# A minibinder at the surface of RNA pyrophosphohydrolase

Our target is a bacterial RNA pyrophosphohydrolase, and our binder is a 65-residue miniprotein. All structures and binding changes here come from computation, not from experiment.

Target sequence: MIRPSSTQPPEPESSQGSGAPPLRHVARALVFDPQDRLLLIAYEAQRPIDPSRPEERTFWFMPGGGLEPGESHAQACLRELGEEIGVFDAEIGPQVAACDGPFFLFPKPRDARERYFVVRLPSDEVDTSRLAETEDSTVLGTRWWTLDELEASGERIEPAGLARLARRIASGERPEPPVTLTWHQV

Starting design: GLSEGRVEAFLRLAYRHHRDPAVIREILRTLRERHGLTREQLRAFFDALMHLIRTGELIVPRGFN

Here is the predicted structure of the unmutated complex.
């Protein structure tokens, strides 16, 4: 009953001697342009997302990443937006959501503690050229999603519930307390 | 444009306040709006600041004047 999240398969014997994945504290941003499109980054999953469609390996995440020593979540958001999308002076808005739990689609599994903040940009001008240059990057690209596209998409958008949250925020809602989201089950 | 000495002064100011995202954002906005730094120059400044924060080594980027 009390086990890792449903996105974590039973540990096979090949993981003998390894414990639960390490905790990783993360800040990400729901980045909106003036037309309420949401910016997401596509990644190549290290495992099939749907076993019945093993070649479908794309999942979409918000810009963001792990906290460095001594950073607050807002500091990490600002740094990651600079690094990942070339936006250096973004105003980091309030925390609106969180997602905790093991996630296995990246090369290294992590027990994530993610906190999500609102960022509104004055335009859709970003520079994502550095995303593909990292040695460990599984990045496939980026896309500005309209909210309608996001809600209608069959693509794997993580975490679960992100599309509905984005619509709520765009309509002027300010979730309080922050919404708890979960990873999709594999 | 900014001289190397002015870029260094902004880097040291940003480093002194790097745990305050509002101050960092204001410095970067000032560089963009009042000093006319291009996105490339802002990225070079940002990279130097991150290097300084991570390693303690100050390397002043060139090409800002």
């Amino acid at each position: 009953m009390i086990r890792p999240s449903s996105t974590q398969p039973p540990e096979p014997e090949s993981s003998q001697g390894s414990g639960a994945p390490p905790l990783r504290h993360v800040a990400r941003a729901l980045v909106f342009d003036p037309q309420d499109r949401l910016l997401l980054i596509a990644y190549e999953a290290q495992r099939p997302i749907d076993p019945s469609r093993p070649e479908e390996r794309t999942f979409w995440f918000m810009p963001g990443g792990g906290l460095e020593p001594g950073e607050s979540h807002a500091q990490a958001c600002l740094r990651e937006l600079g690094e990942e999308i070339g936006v250096f002076d973004a105003e980091i808005g309030p925390q609106v959501a969180a997602c905790d739990g093991p996630f296995f689609l990246f090369p290294k599994p992590r027990d994530a503690r993610e906190r999500y903040f609102v960022v509104r940009l004055p335009s859709d001008e970003v520079d994502t050229s550095r995303l593909a240059e990292t040695e460990d990057s599984t990045v496939l690209g980026t896309r500005w999603w309209t909210l309608d596209e996001l809600e209608a998409s069959g693509e794997r958008i993580e975490p679960a519930g992100l599309a509905r949250l984005a619509r709520r925020i765009a309509s002027g809602e300010r979730p309080e307390p922050p919404v708890t989201l979960t990873w999709h089950q594999v | 444009g900014l001289s190397e000495g002015r870029v260094e002064a902004f880097l040291r100011l940003a480093y002194r306040h790097h745990r305050d995202p509002a101050v960092i954002r204001e410095i970067l906005r000032t560089l963009r709006e009042r000093h006319g730094l291009t996105r490339e120059q802002l990225r070079a400044f940002f990279d130097a600041l991150m290097h300084l924060i991570r390693t303690g080594e100050l390397i002043v980027p060139r090409g800002f004047n």

The binder lays its second and third helices against the target. Its Leu28, Leu42, Arg43 and Phe46 gather around target Phe88, while the loop before its second helix reaches target Gly70 and Gln75. Salt bridges run to target Glu68, Glu83, Asp89, Asp127 and Arg130.

Each mutant is made from, and compared with, the working design, meaning the best so far. Residues belong to the binder unless marked as the target's.

## Around target Phe88

Problem: Pro21 rests on target Ala74 and Gln75, Leu28 on target Phe88, and Phe46 on target Arg79, Gly82, Glu83 and Phe88. Might P21T, L28Y and F46W together make a weaker binder?

Solution: Not weaker; predicted to be far stronger, in fact. Thr21 adds target Leu78 and Tyr28 adds target Asp89, while Trp46 loses target Gly82. Broader packing may explain the gain, though no replacement is isolated. All three enter the working design.

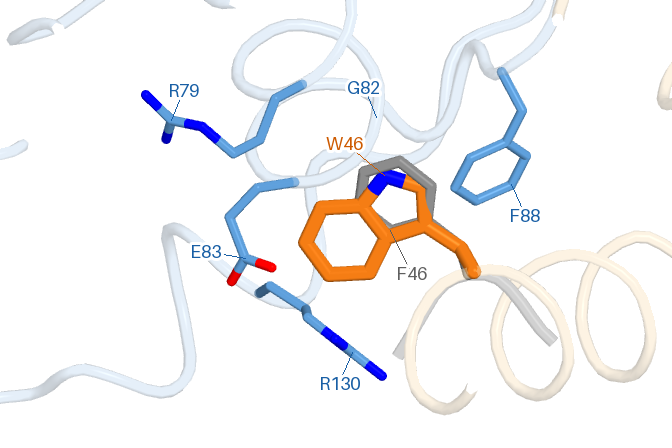
F46W beside target Arg79, Glu83 and Phe88, with the old side chain gray, the new one orange and target residues blue. Only one of the repeated predictions is pictured each time, with dashes for its possible hydrogen bonds; a bond that most other predictions lack is treated as absent in the text.

Problem: Arg25 lies against target Asp89, Ala90 and Glu91, and Arg39 against target Asp127. Arg43 forms a salt bridge with that aspartate and touches target Phe88 and Arg130. Do R25E, R39I and R43G cost us any binding?

Solution: Yes, much predicted binding is lost, and no reliable pose emerges. Removing three positive charges beside an acidic surface, while adding a negative one, is a plausible cause.

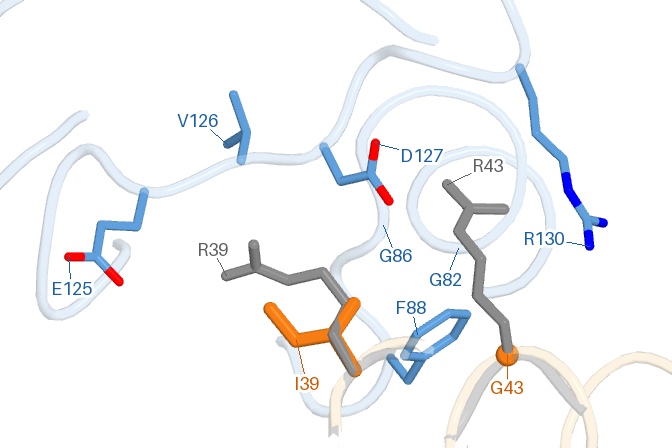
R39I and R43G, laid onto the earlier pose, near target Phe88, Asp127 and Arg130.

Problem: Trp46 covers target Arg79, Glu83 and Phe88. Is the W46K mutant a stronger binder than the working design?

Solution: No, it is predicted to be far weaker and cannot be placed with confidence. Lysine probably cannot supply the ring's broad packing surface, and its charge may repel target Arg79.

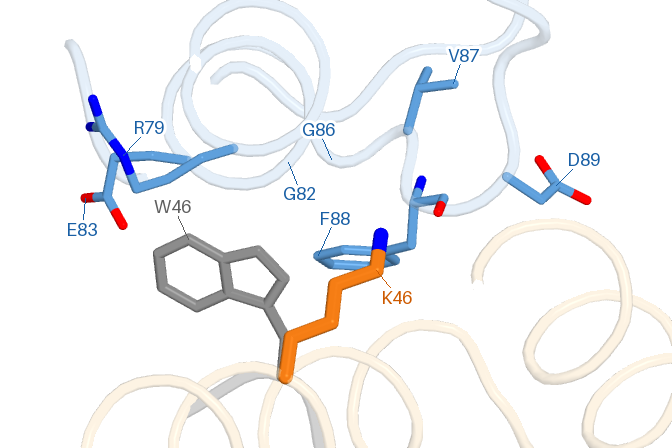
W46K, laid onto the earlier pose, near target Arg79, Glu83 and Phe88.

Problem: His18 grazes target Gln75, Thr21 meets target Ala74, Gln75 and Leu78, and Trp46 sits as before. Would H18F, T21P and W46R weaken binding?

Solution: Yes, the prediction is far weaker, with no dependable pose. A positive charge again displaces the ring at 46, a likely cause, although the other replacements may contribute.

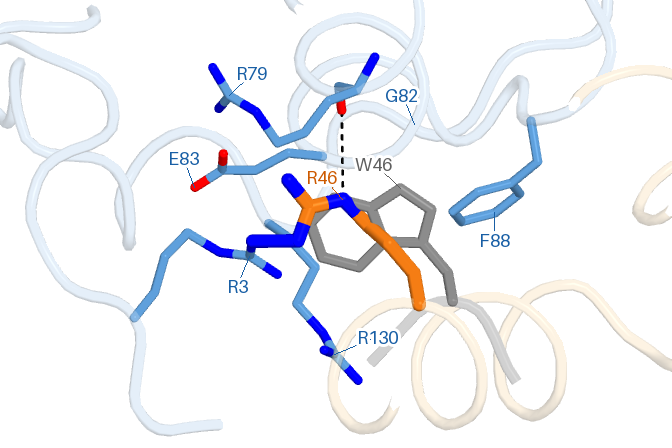
W46R near target Arg79, Glu83 and Phe88.

## The charged rim

Problem: Asp47 forms a salt bridge with target Arg130. Does D47G cost us anything?

Solution: Yes, a great deal of predicted binding. Gly47 makes no lasting target contact. The lost bridge probably matters, and flexible glycine may also loosen the helix.

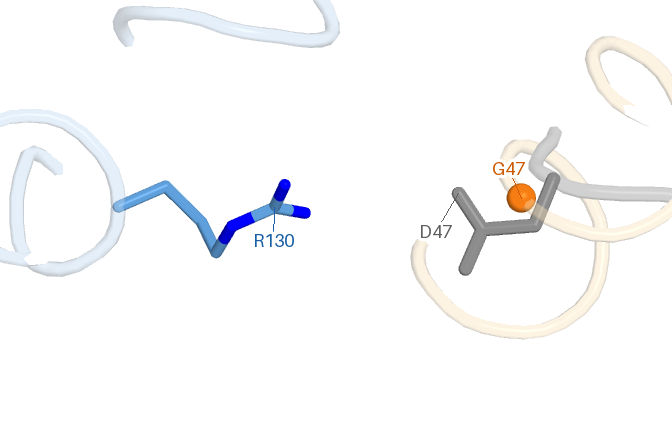
D47G beside target Arg130.

Problem: Arg19 hydrogen-bonds to the backbone of target Gly70 and touches target Gln75. Arg25 lies along target Asp89 to Glu91, and Arg32 pairs with target Asp89. Do R19A, R25L and R32F give a stronger binder?

Solution: No, a far weaker one by prediction, and its placement is uncertain. The nonpolar side chains can make neither the hydrogen bond nor the salt bridge, which may explain the loss.

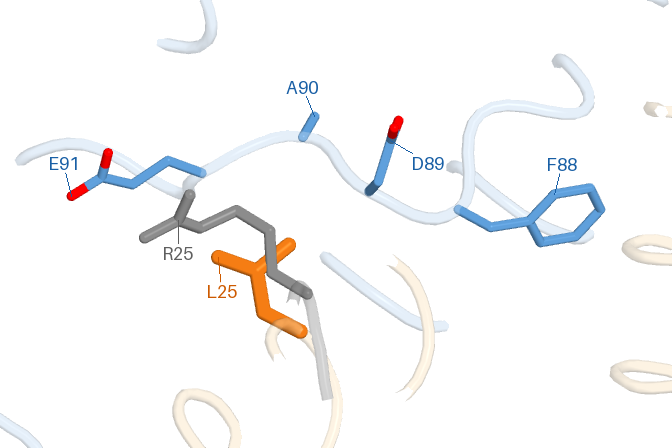
R25L near target Asp89, Ala90 and Glu91.

Problem: Now take the bridge from Arg32 to target Asp89 alone. Can you tell whether R32H weakens the binder?

Solution: Yes, it is predicted to be weaker. His32 has no steady partner on the target, presumably because histidine is shorter and mostly uncharged.

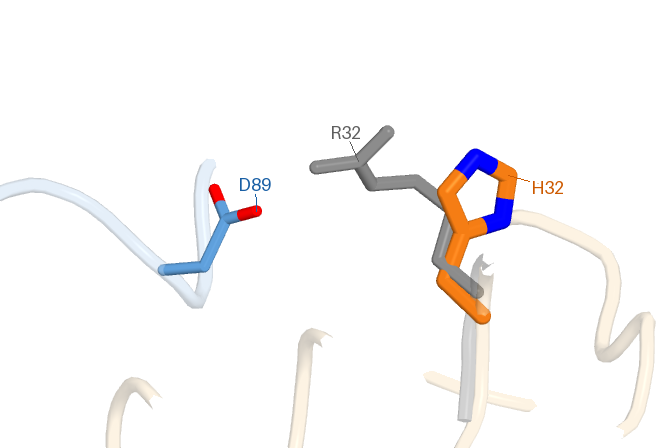
R32H beside target Asp89.

Problem: Arg39 touches target Asp127, Leu42 touches target Phe88, and Arg43 engages both. Is there a price for R39P, L42N and R43K?

Solution: Yes, computed binding falls steeply, leaving no trustworthy pose. Several causes are possible: proline can distort a helix, asparagine is a polar substitute for leucine, and lysine offers fewer hydrogen bonds than arginine.

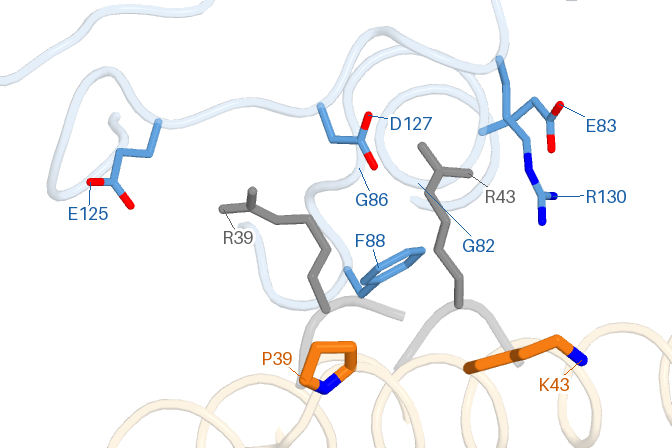
R43K and R39P, laid onto the earlier pose, near target Phe88 and Asp127.

Problem: Arg25 still stretches across target Asp89, Ala90 and Glu91. Is the R25A mutant stronger than the working design?

Solution: Yes, it is predicted to be stronger, and becomes the working design. Ala25 touches only target Asp89, so contacts do not explain the gain. Perhaps alanine favors the helix while sparing it a flexible side chain that made no salt bridge to the target.

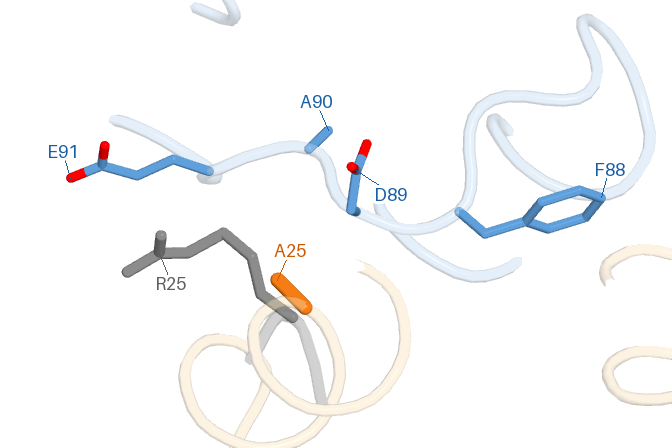
R25A near target Asp89, Ala90 and Glu91.

## Along the third helix and its neighbors

Problem: Arg19 bonds to the backbone of target Gly70, Arg43 pairs with target Asp127 and bonds to nearby target backbone, and Arg54 pairs with target Glu68. Might R19A, R43W and R54E make a weaker binder?

Solution: Yes, far weaker in the prediction. Trp43 packs broadly and hydrogen-bonds to target Asp127, but Ala19 only brushes target Gln75 and Glu54 has no stable contact. Extra packing apparently cannot repay the lost salt bridges and backbone bonds.

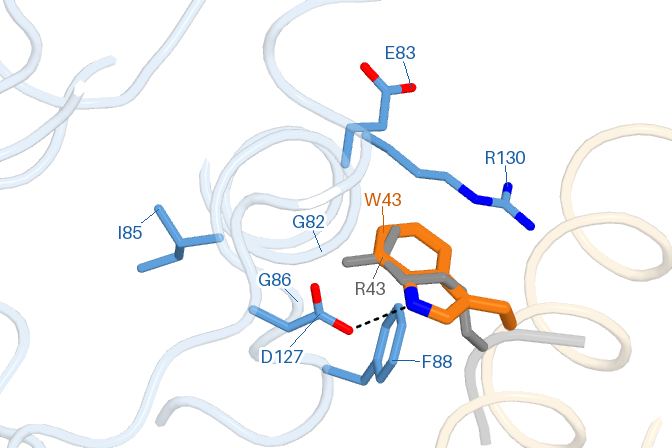
R43W among target Gly82, Glu83, Phe88 and Asp127.

Problem: Arg32 pairs with target Asp89 and Asp47 with target Arg130, while Met50 leans on target Arg79. Do R32M, D47E and M50L cost us anything?

Solution: Yes, the predicted loss is large. Glu47 and Leu50 keep those partners, but Met32 loses its bridge, and Glu40 now sits near the like-charged target Asp127. Both changes may hurt, though the contacts do not clearly account for so large a fall.

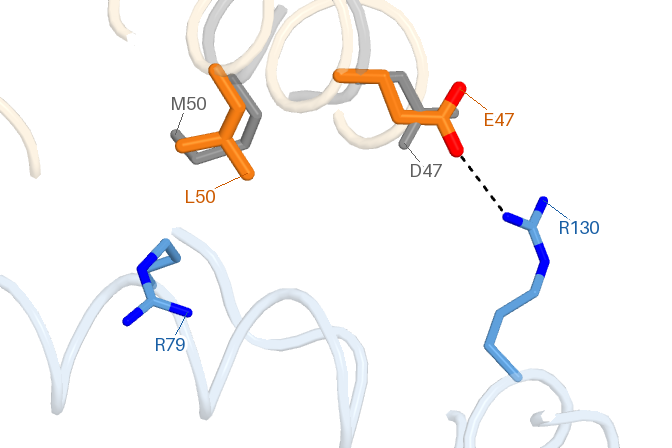
D47E and M50L beside target Arg79 and Arg130.

Problem: Arg19 reaches target Gly70 and Gln75, Ile24 rests on target Leu78, and Met50 on target Arg79. Is a mutant with R19F, I24F and M50I stronger?

Solution: No, it is computed to be far weaker. Phe19 engages target Gln75 but loses the bond to target Gly70, Phe24 still meets target Leu78, and Ile50 scarcely reaches target Arg79. The missing bond and thinner packing may share the blame.

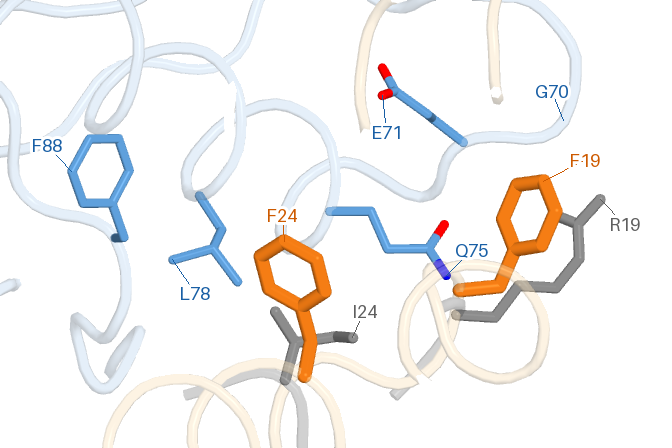
R19F and I24F near target Gly70, Gln75 and Leu78.

Problem: Tyr28 lies on target Phe88 and Asp89, Arg43 pairs with target Asp127, and Arg54 with target Glu68. Would you expect Y28N, R43L and R54K to weaken binding?

Solution: Yes, predicted binding is weaker, and the binder shifts position. Asn28 bonds to the backbone of target Phe88 and Lys54 keeps its bridge, but Leu43 cannot pair with target Asp127, and Asp47 parts from target Arg130. Those losses probably outweigh the new contacts.

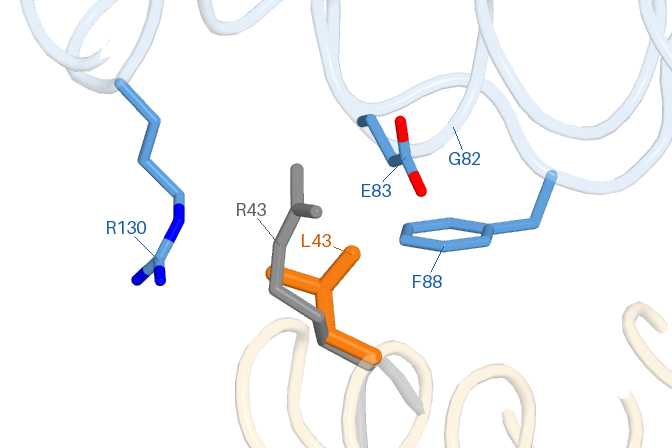
R43L near target Glu83, Phe88 and Arg130, with the old binder laid onto the new pose.

## Facing target Arg79 and Gly82

Problem: His18 skims target Gln75, Trp46 now contacts target Leu78, Arg79, Gly82 and Phe88, and Asp47 pairs with target Arg130. Do H18S, W46K and D47S cost us binding?

Solution: Yes, the predicted cost is heavy, and no convincing pose remains. Losing the ring at 46 and the acid at 47 each hurt separately, so both probably contribute.

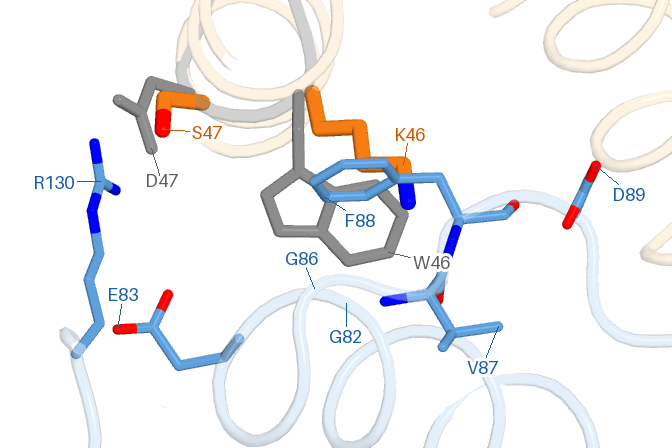
W46K and D47S, laid onto the earlier pose, near target Gly82, Phe88 and Arg130.

Problem: Trp46 keeps that seat on target Leu78, Arg79, Gly82 and Phe88. Is the W46F mutant a stronger binder?

Solution: Yes, it is predicted to be stronger, and the replacement stays. Phe46 trades target Leu78 for target Glu83, with which Arg54 also gains a salt bridge. The smaller ring may let the helix settle more comfortably.

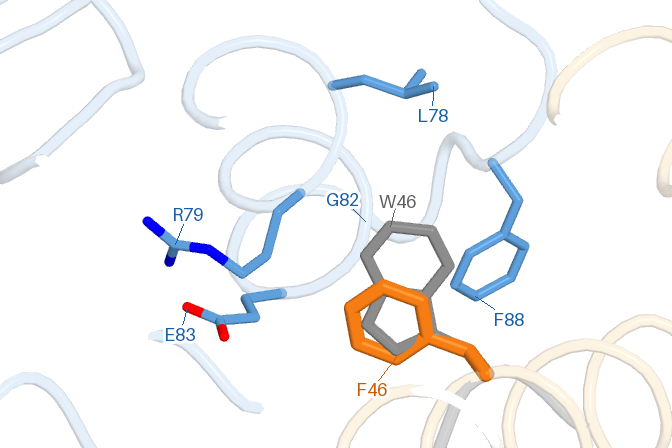
W46F among target Leu78, Arg79, Gly82, Glu83 and Phe88.

## The whole interface

This last mutant is the best of the series. It differs from the start by P21T, R25A and L28Y, and is predicted to bind far better, with a confidently modelled interface.

Final design: GLSEGRVEAFLRLAYRHHRDTAVIAEIYRTLRERHGLTREQLRAFFDALMHLIRTGELIVPRGFN

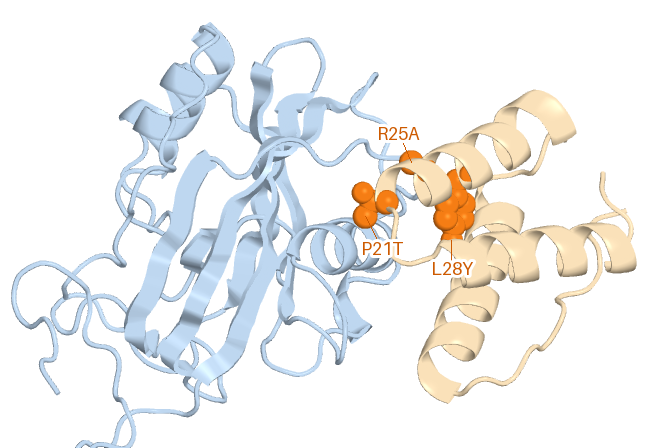
The final complex, with the target pale blue, the binder pale orange and the side chains changed by P21T, R25A and L28Y as orange spheres.

What, then, does this target want? The predictions favor an aromatic ring at binder position 46, with phenylalanine ahead of tryptophan, joining Tyr28 and Leu42 around target Phe88. They favor small alanine at 25, and apparently Thr21 with Tyr28, though the separate contributions of those two are unknown.

Around that core, they favor complementary charges, most clearly Asp47 facing target Arg130 and Arg32 facing target Asp89. Arg19, Arg43, Arg54 and the flexible Met50 also look useful, but were only changed in combinations. The choices to avoid, by these predictions, are a positive charge at 46, glycine at 47, and replacements that give up the rim's salt bridges, even in exchange for more packing.